Changing a minibinder against a DUF1643 domain-containing protein

The target is a DUF1643 domain-containing protein from Ignatzschineria.

Target sequence: MDSTANIVEYPEGQLPDLLLPKHDQNLCYLIGKSGERPLVALTALPARMDKSHSCEMVNTIIKTGKKLGNDGWALFHLYPEKGESEDNIPLNDMIFEKNVRHLERFILNNEIQEIWGIWDDFTAETLEKGKIAILEMLKKHHVRVFYFGTLTENKNPRNPLQKEEYWHMFNPNKMFL

Starting binder sequence: MSELERVRRLRRNFVDRFRRSRRRGASLRDAYRKHRGDLEEVRRALLDALRNGGGDESEDAEDEETFFNQFARRLRRLQ

All structures and binding effects here are computed, and none has been measured.

The first mutant is F67Y+N69E+R77L, all in the binder's third helix. Predicted verdict: stabilizing for binding. Binder F67 lies against target L20, H102, R105 and F106. Tyrosine keeps a ring against L20 and R105, and its hydroxyl allows hydrogen bonds to the side chain and backbone of target H102. E69 forms a salt bridge with target K22, where N69 had no lasting partner, while L77 only grazes the target's G35 loop. Binder R74 trades its salt bridge with target E111 for backbone hydrogen bonds to G35 and E36. The new polar contacts plausibly help, but the credit cannot be divided. All three changes carry forward into the running best.

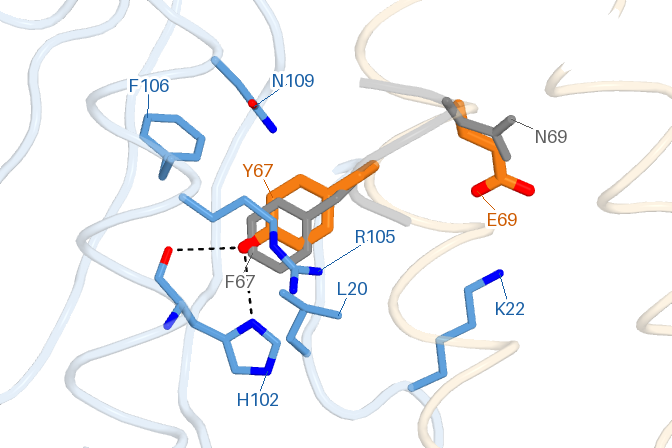
F67Y and N69E near target L20, K22, H102, R105 and F106, with old side chains gray, new ones orange and target residues blue. In every panel, a dashed line is a polar contact in that particular model; the text counts only contacts that most of the models share.

L77H on the target: a probable impairment, by prediction. Leucine near the end of the binder's third helix brushes target G35, whereas histidine finds no regular contact. Binder R74 also loses its hydrogen bond to the G35 backbone. Leucine is the better helix former and may hold this end against the loop more steadily. L77 stays.

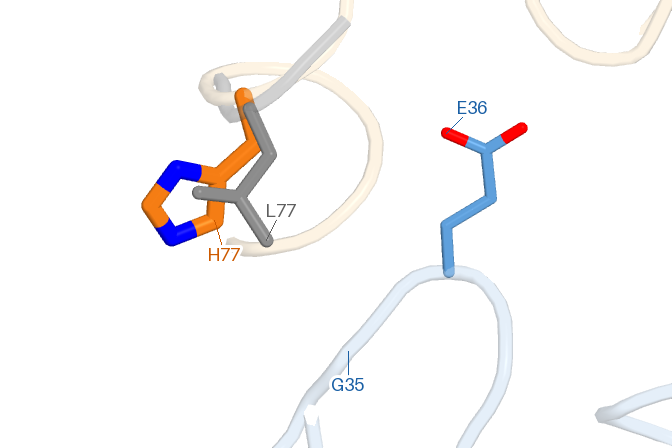
L77H beside target G35 and E36.

The Y67E mutant is built from the running best and is predicted to be much the weaker binder. Glutamate makes a salt bridge with target R105 and a hydrogen bond to N109, but gives up tyrosine's contact with L20 and its hydrogen bonds to H102. A charge pair apparently cannot replace a ring that fills the partly hydrophobic space between the target's strand and helix. Y67 stays.

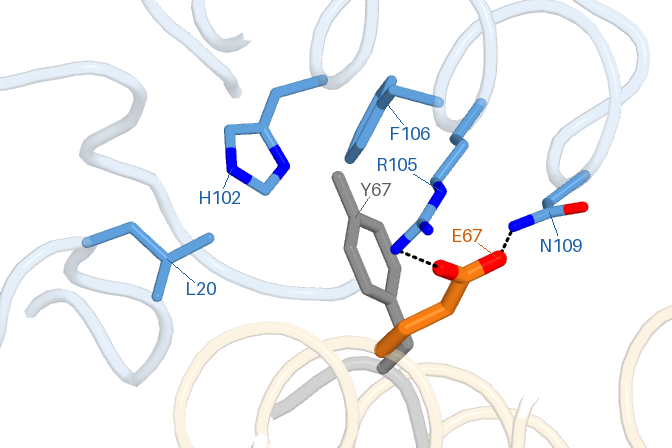
Y67E among target L20, H102, R105, F106 and N109.

Change: L78F. Predicted verdict: strongly destabilizing for binding. Leucine, next to the binder's C terminus, rests against target E36 in a loop, and phenylalanine does the same. The contacts do not explain so large a drop. The running best keeps L78.

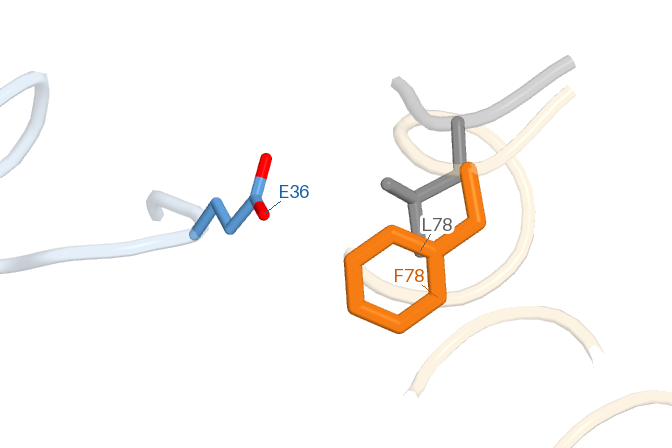
L78F beside target E36.

E64Q+R73Y+R74Y on the target: a large impairment is expected. The mutant has no reliable modelled pose, so only the old contacts can be read. In the binder's third helix, E64 pairs with target R105, R73 pairs with D17 and lies against S34, and R74 hydrogen bonds to the backbone at G35, E36 and N109. Neutral replacements cannot form the salt bridges, and tyrosine is ill suited to reaching several backbone carbonyls. Which loss matters most is unknown, and none of the changes is kept.

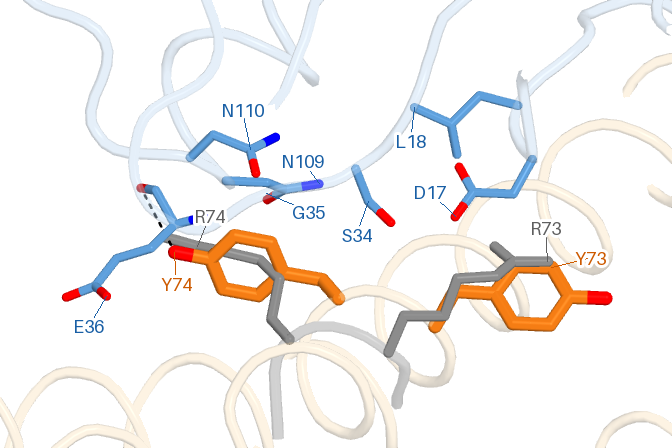
R73Y and R74Y near target D17, S34, G35, E36, N109 and N110.

The D63Y+E65Q+Q70M mutant, again altered along the third helix, is computed to bind far more weakly than the running best. Y63 lies against target L20, H102 and R105 and hydrogen bonds to R105, but lacks the aspartate's salt bridge with K98 and hydrogen bond to H102. Q65 loses the salt bridge to target K22. M70 touches target L18, F106 and N110, without glutamine's hydrogen bond to N110. The added packing seems a poor exchange for these polar contacts, though no single change can be blamed. The mutant is set aside.

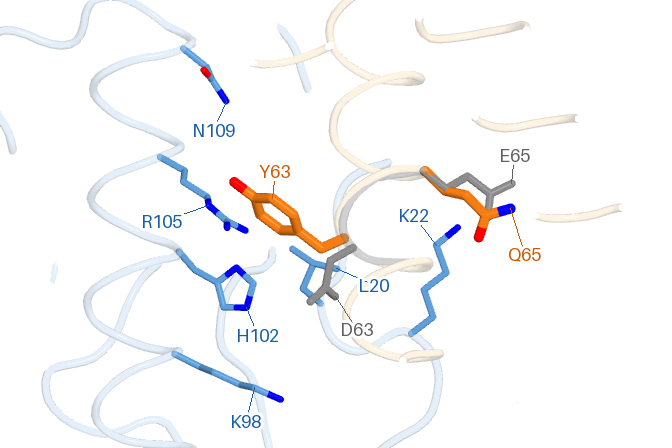
D63Y and E65Q near target L20, K22, K98, H102 and R105.

Change: F18Y+R19K+E64K. Predicted verdict: strongly destabilizing for binding. No dependable pose emerges. F18 and R19, in the binder's first helix, make only glancing contact with target E111 and L108. E64K puts a positive charge where an acid paired with target R105, so repulsion is a reasonable suspect, although the first-helix changes could also contribute. The running best is unchanged.

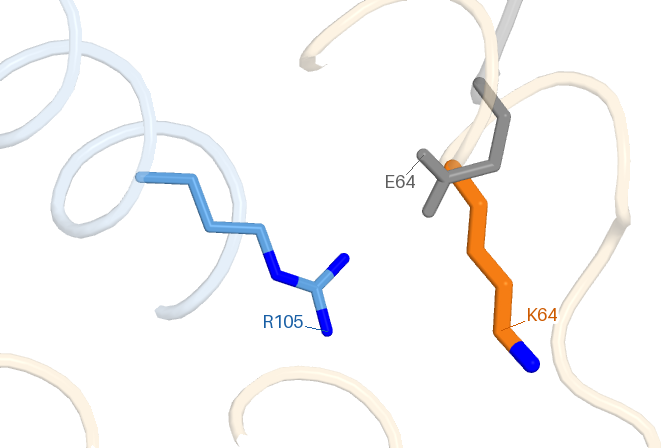
E64K beside target R105.

Q70D on the target: a probable improvement, by prediction. Glutamine in the binder's third helix touches target L18 and hydrogen bonds to N110. Aspartate keeps both contacts and adds a hydrogen bond to S34, so the shorter side chain appears well suited to linking a target loop and helix. Binder Y67 now also rests on target H102, and R74 on N110. The gain comes despite the loss of binder E69's salt bridge with K22, D63's contact with L20 and R74's hydrogen bond to G35. D70 carries forward, and this mutant becomes the running best.

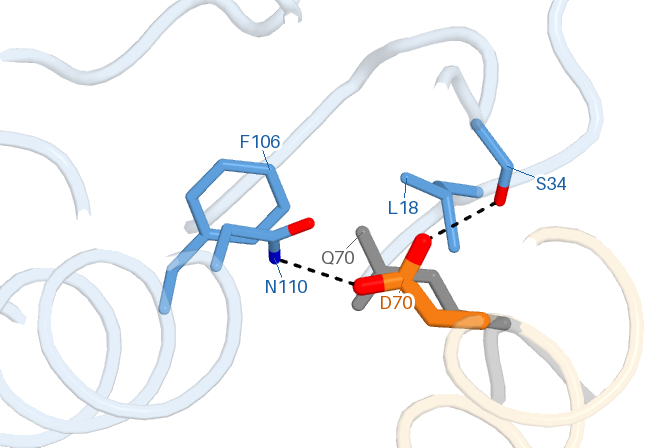
Q70D among target L18, S34, F106 and N110.

The L4E mutant is built from this running best and is predicted to be a far weaker binder. L4 sits early in the binder's first helix with no regular target contact, yet the mutant cannot be placed on the target with confidence. Interface contacts offer no explanation. The leucine may support the binder's own fold, and it stays.

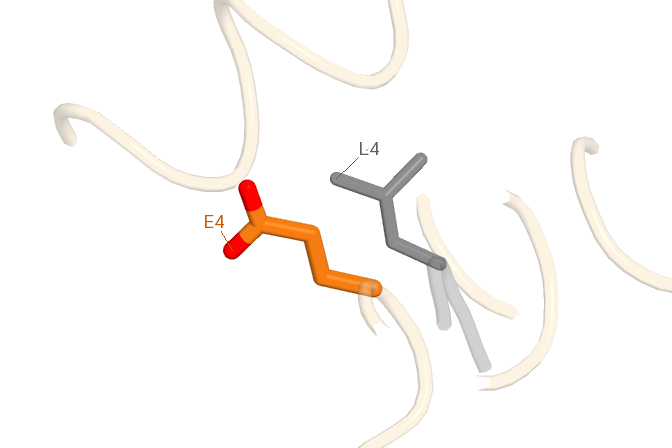
L4E, with no target residue near enough to draw.

Change: L4E+V15L+S58T. Predicted verdict: strongly destabilizing for binding. Neither the old nor the new residues at binder positions 4 and 58 engage the target, and first-helix position 15 only skims N109 as either valine or leucine. Binder R19 gains a hydrogen bond to target N109, while Y67 loses contact with F106. L4E fares badly alone and may be enough to account for the result, so little can be said of the other two. None is kept.

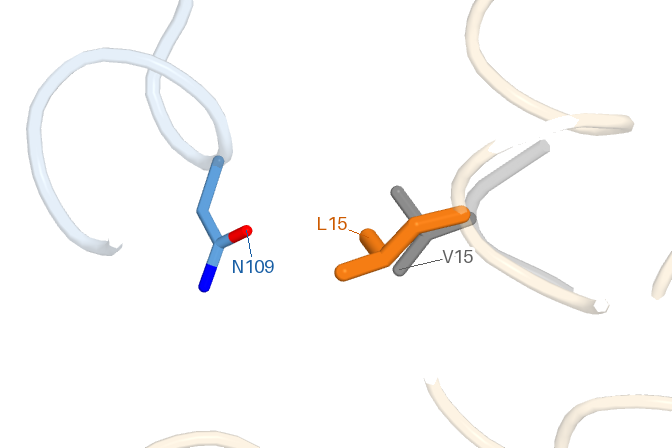
V15L beside target N109.

R11D on the target: a large impairment is expected. R11, in the binder's first helix, lies against target R105 despite their like charges. Aspartate might seem the natural partner, but the mutant yields no trustworthy pose. Arginines can stack against each other, and the short aspartate may lose that packing. It may also sit badly near binder E64, which already pairs with R105. R11 stays.

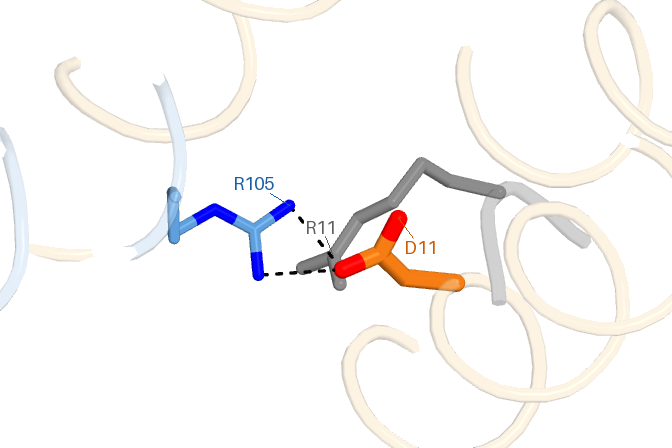
R11D beside target R105.

The R11P+E59I+E64A mutant is computed to bind much more weakly than the running best, and its pose is unresolved. Proline removes the arginine that rests on target R105 and is likely to disturb the binder's first helix. Alanine removes the third-helix salt bridge to that same target residue. Binder E59 has only slight contact with target P21 and K98. Losing both partners of R105 could explain the outcome, but the effects are not separated. The changes are dropped.

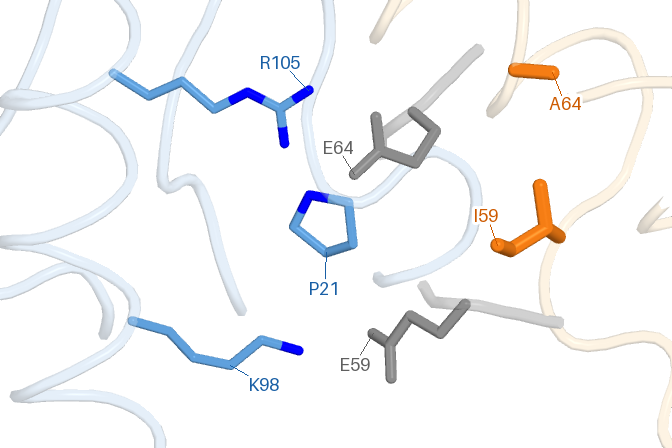
E59I and E64A near target P21, K98 and R105, with the mutant laid onto the earlier design's pose.

Change: L4E+T66V+L78Y. Predicted verdict: strongly destabilizing for binding. There is no credible pose from which to read new contacts. In the running best, third-helix T66 sits on the target's strand residues L18 and L20, and L78 on E36. Valine has much the same shape as threonine, while tyrosine adds bulk. With L4E present again, the drop cannot be pinned on either, and the running best stands.

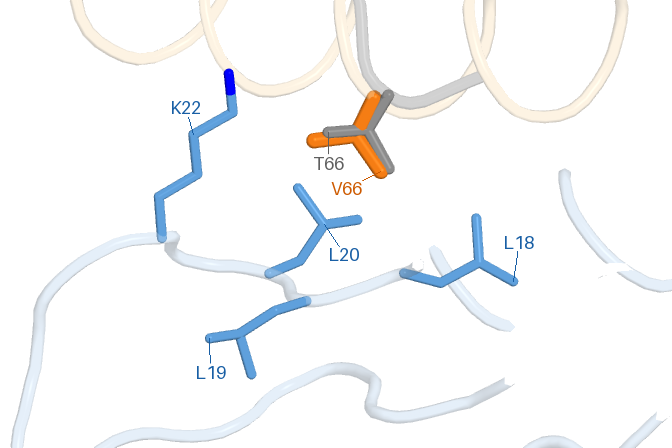
T66V near target L18, L19, L20 and K22.

L78Y on the target: a probable wash, by prediction. Tyrosine replaces leucine's packing against target E36 with a hydrogen bond to it. Binder D63 regains contact with target L20, while Y67 loses F106 and L77 loses G35. The hydroxyl may offset a cost of the ring that phenylalanine could not, although L78F was tried before D70 was in place. With no clear gain, L78 stays.

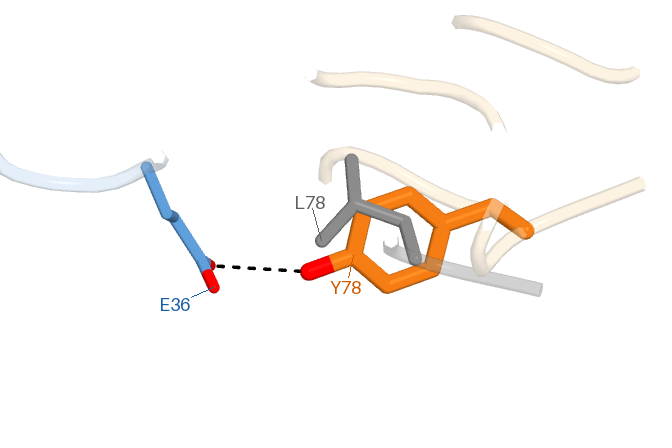
L78Y beside target E36, with the old binder laid onto the new pose.

The E62F+D70F+F71Q mutant is built from the running best and is predicted to be far weaker toward the target, with no convincing pose. In the binder's third helix, E62 lies against target K22, D70 hydrogen bonds to S34 and N110, and F71 covers N109. Phenylalanine at 70 cannot make those hydrogen bonds and may crowd the site, while the other changes remove an acid beside a lysine and a broad packing surface. Any of these could matter, and none is carried forward.

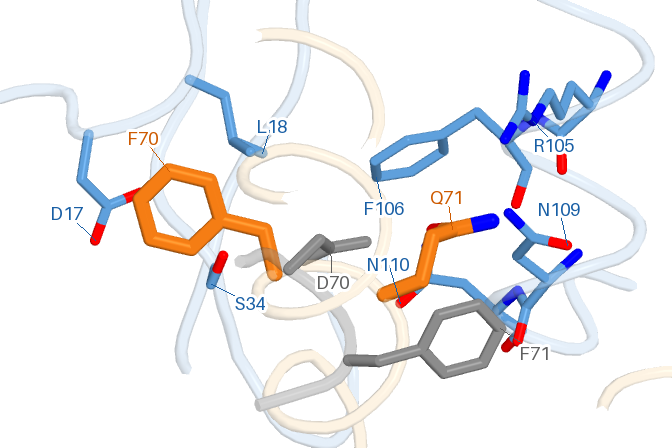
D70F and F71Q near target L18, S34, F106, N109 and N110, with the mutant laid onto the earlier design's pose.

Change: Y67L. Predicted verdict: strongly destabilizing for binding. Leucine still touches target L20, H102 and R105, but does not reach F106 or hydrogen bond to H102. Binder D63 picks up a hydrogen bond to H102, yet D70 loses its bond to S34 and R73 its bond to the D17 backbone. Binder R8 also comes close to the like-charged target R101. Taken with Y67E, this suggests that neither hydrophobicity nor polarity alone is enough here, and that tyrosine's reach and hydroxyl both help. Y67 stays.

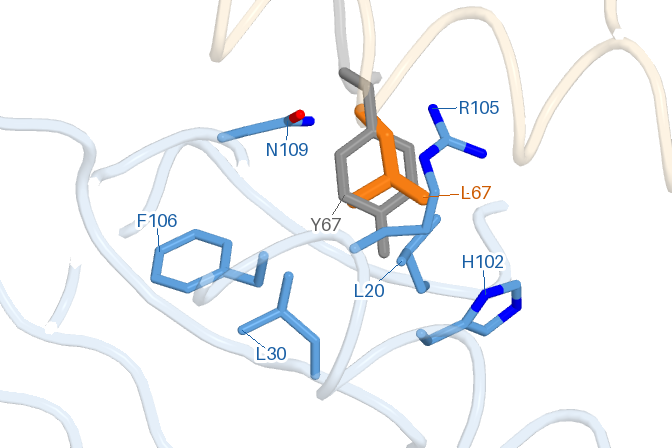
Y67L among target L20, L30, H102, R105, F106 and N109.

The best design overall is F67Y+N69E+Q70D+R77L. It is predicted to bind far better than the start, and its modelled interface is confident.

Final binder sequence: MSELERVRRLRRNFVDRFRRSRRRGASLRDAYRKHRGDLEEVRRALLDALRNGGGDESEDAEDEETYFEDFARRLRLLQ

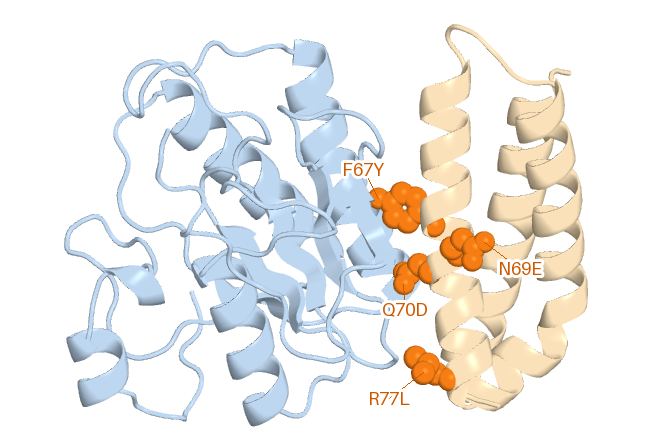
The final complex, with the target pale blue, the binder pale orange and the side chains that differ from the start as orange spheres.

The predictions favor a binder whose third helix carries most of the interface. Position 67 is best served by tyrosine, which packs among target L20, H102, R105 and F106 and hydrogen bonds to H102. Position 70 suits a short hydrogen-bond acceptor, aspartate, between target S34 and N110. In the first helix, arginine is preferred to aspartate at 11, beside target R105. Toward the target's G35 and E36 loop, leucine is favored at 77, and leucine or tyrosine at 78.

The surrounding positions were changed only in groups, so the evidence is less direct. It supports keeping acids at binder positions 62 to 65, facing target K22, K98, H102 and R105, and arginines at 73 and 74, facing D17 and the N109 region. It also leaves T66 on target L18 and L20, and F71 on N109. The predictions argue against glutamate or leucine at 67, histidine at 77, phenylalanine at 78, and trading several polar contacts for bulk. They also disfavor glutamate at 4, even though that position has no lasting contact with the target.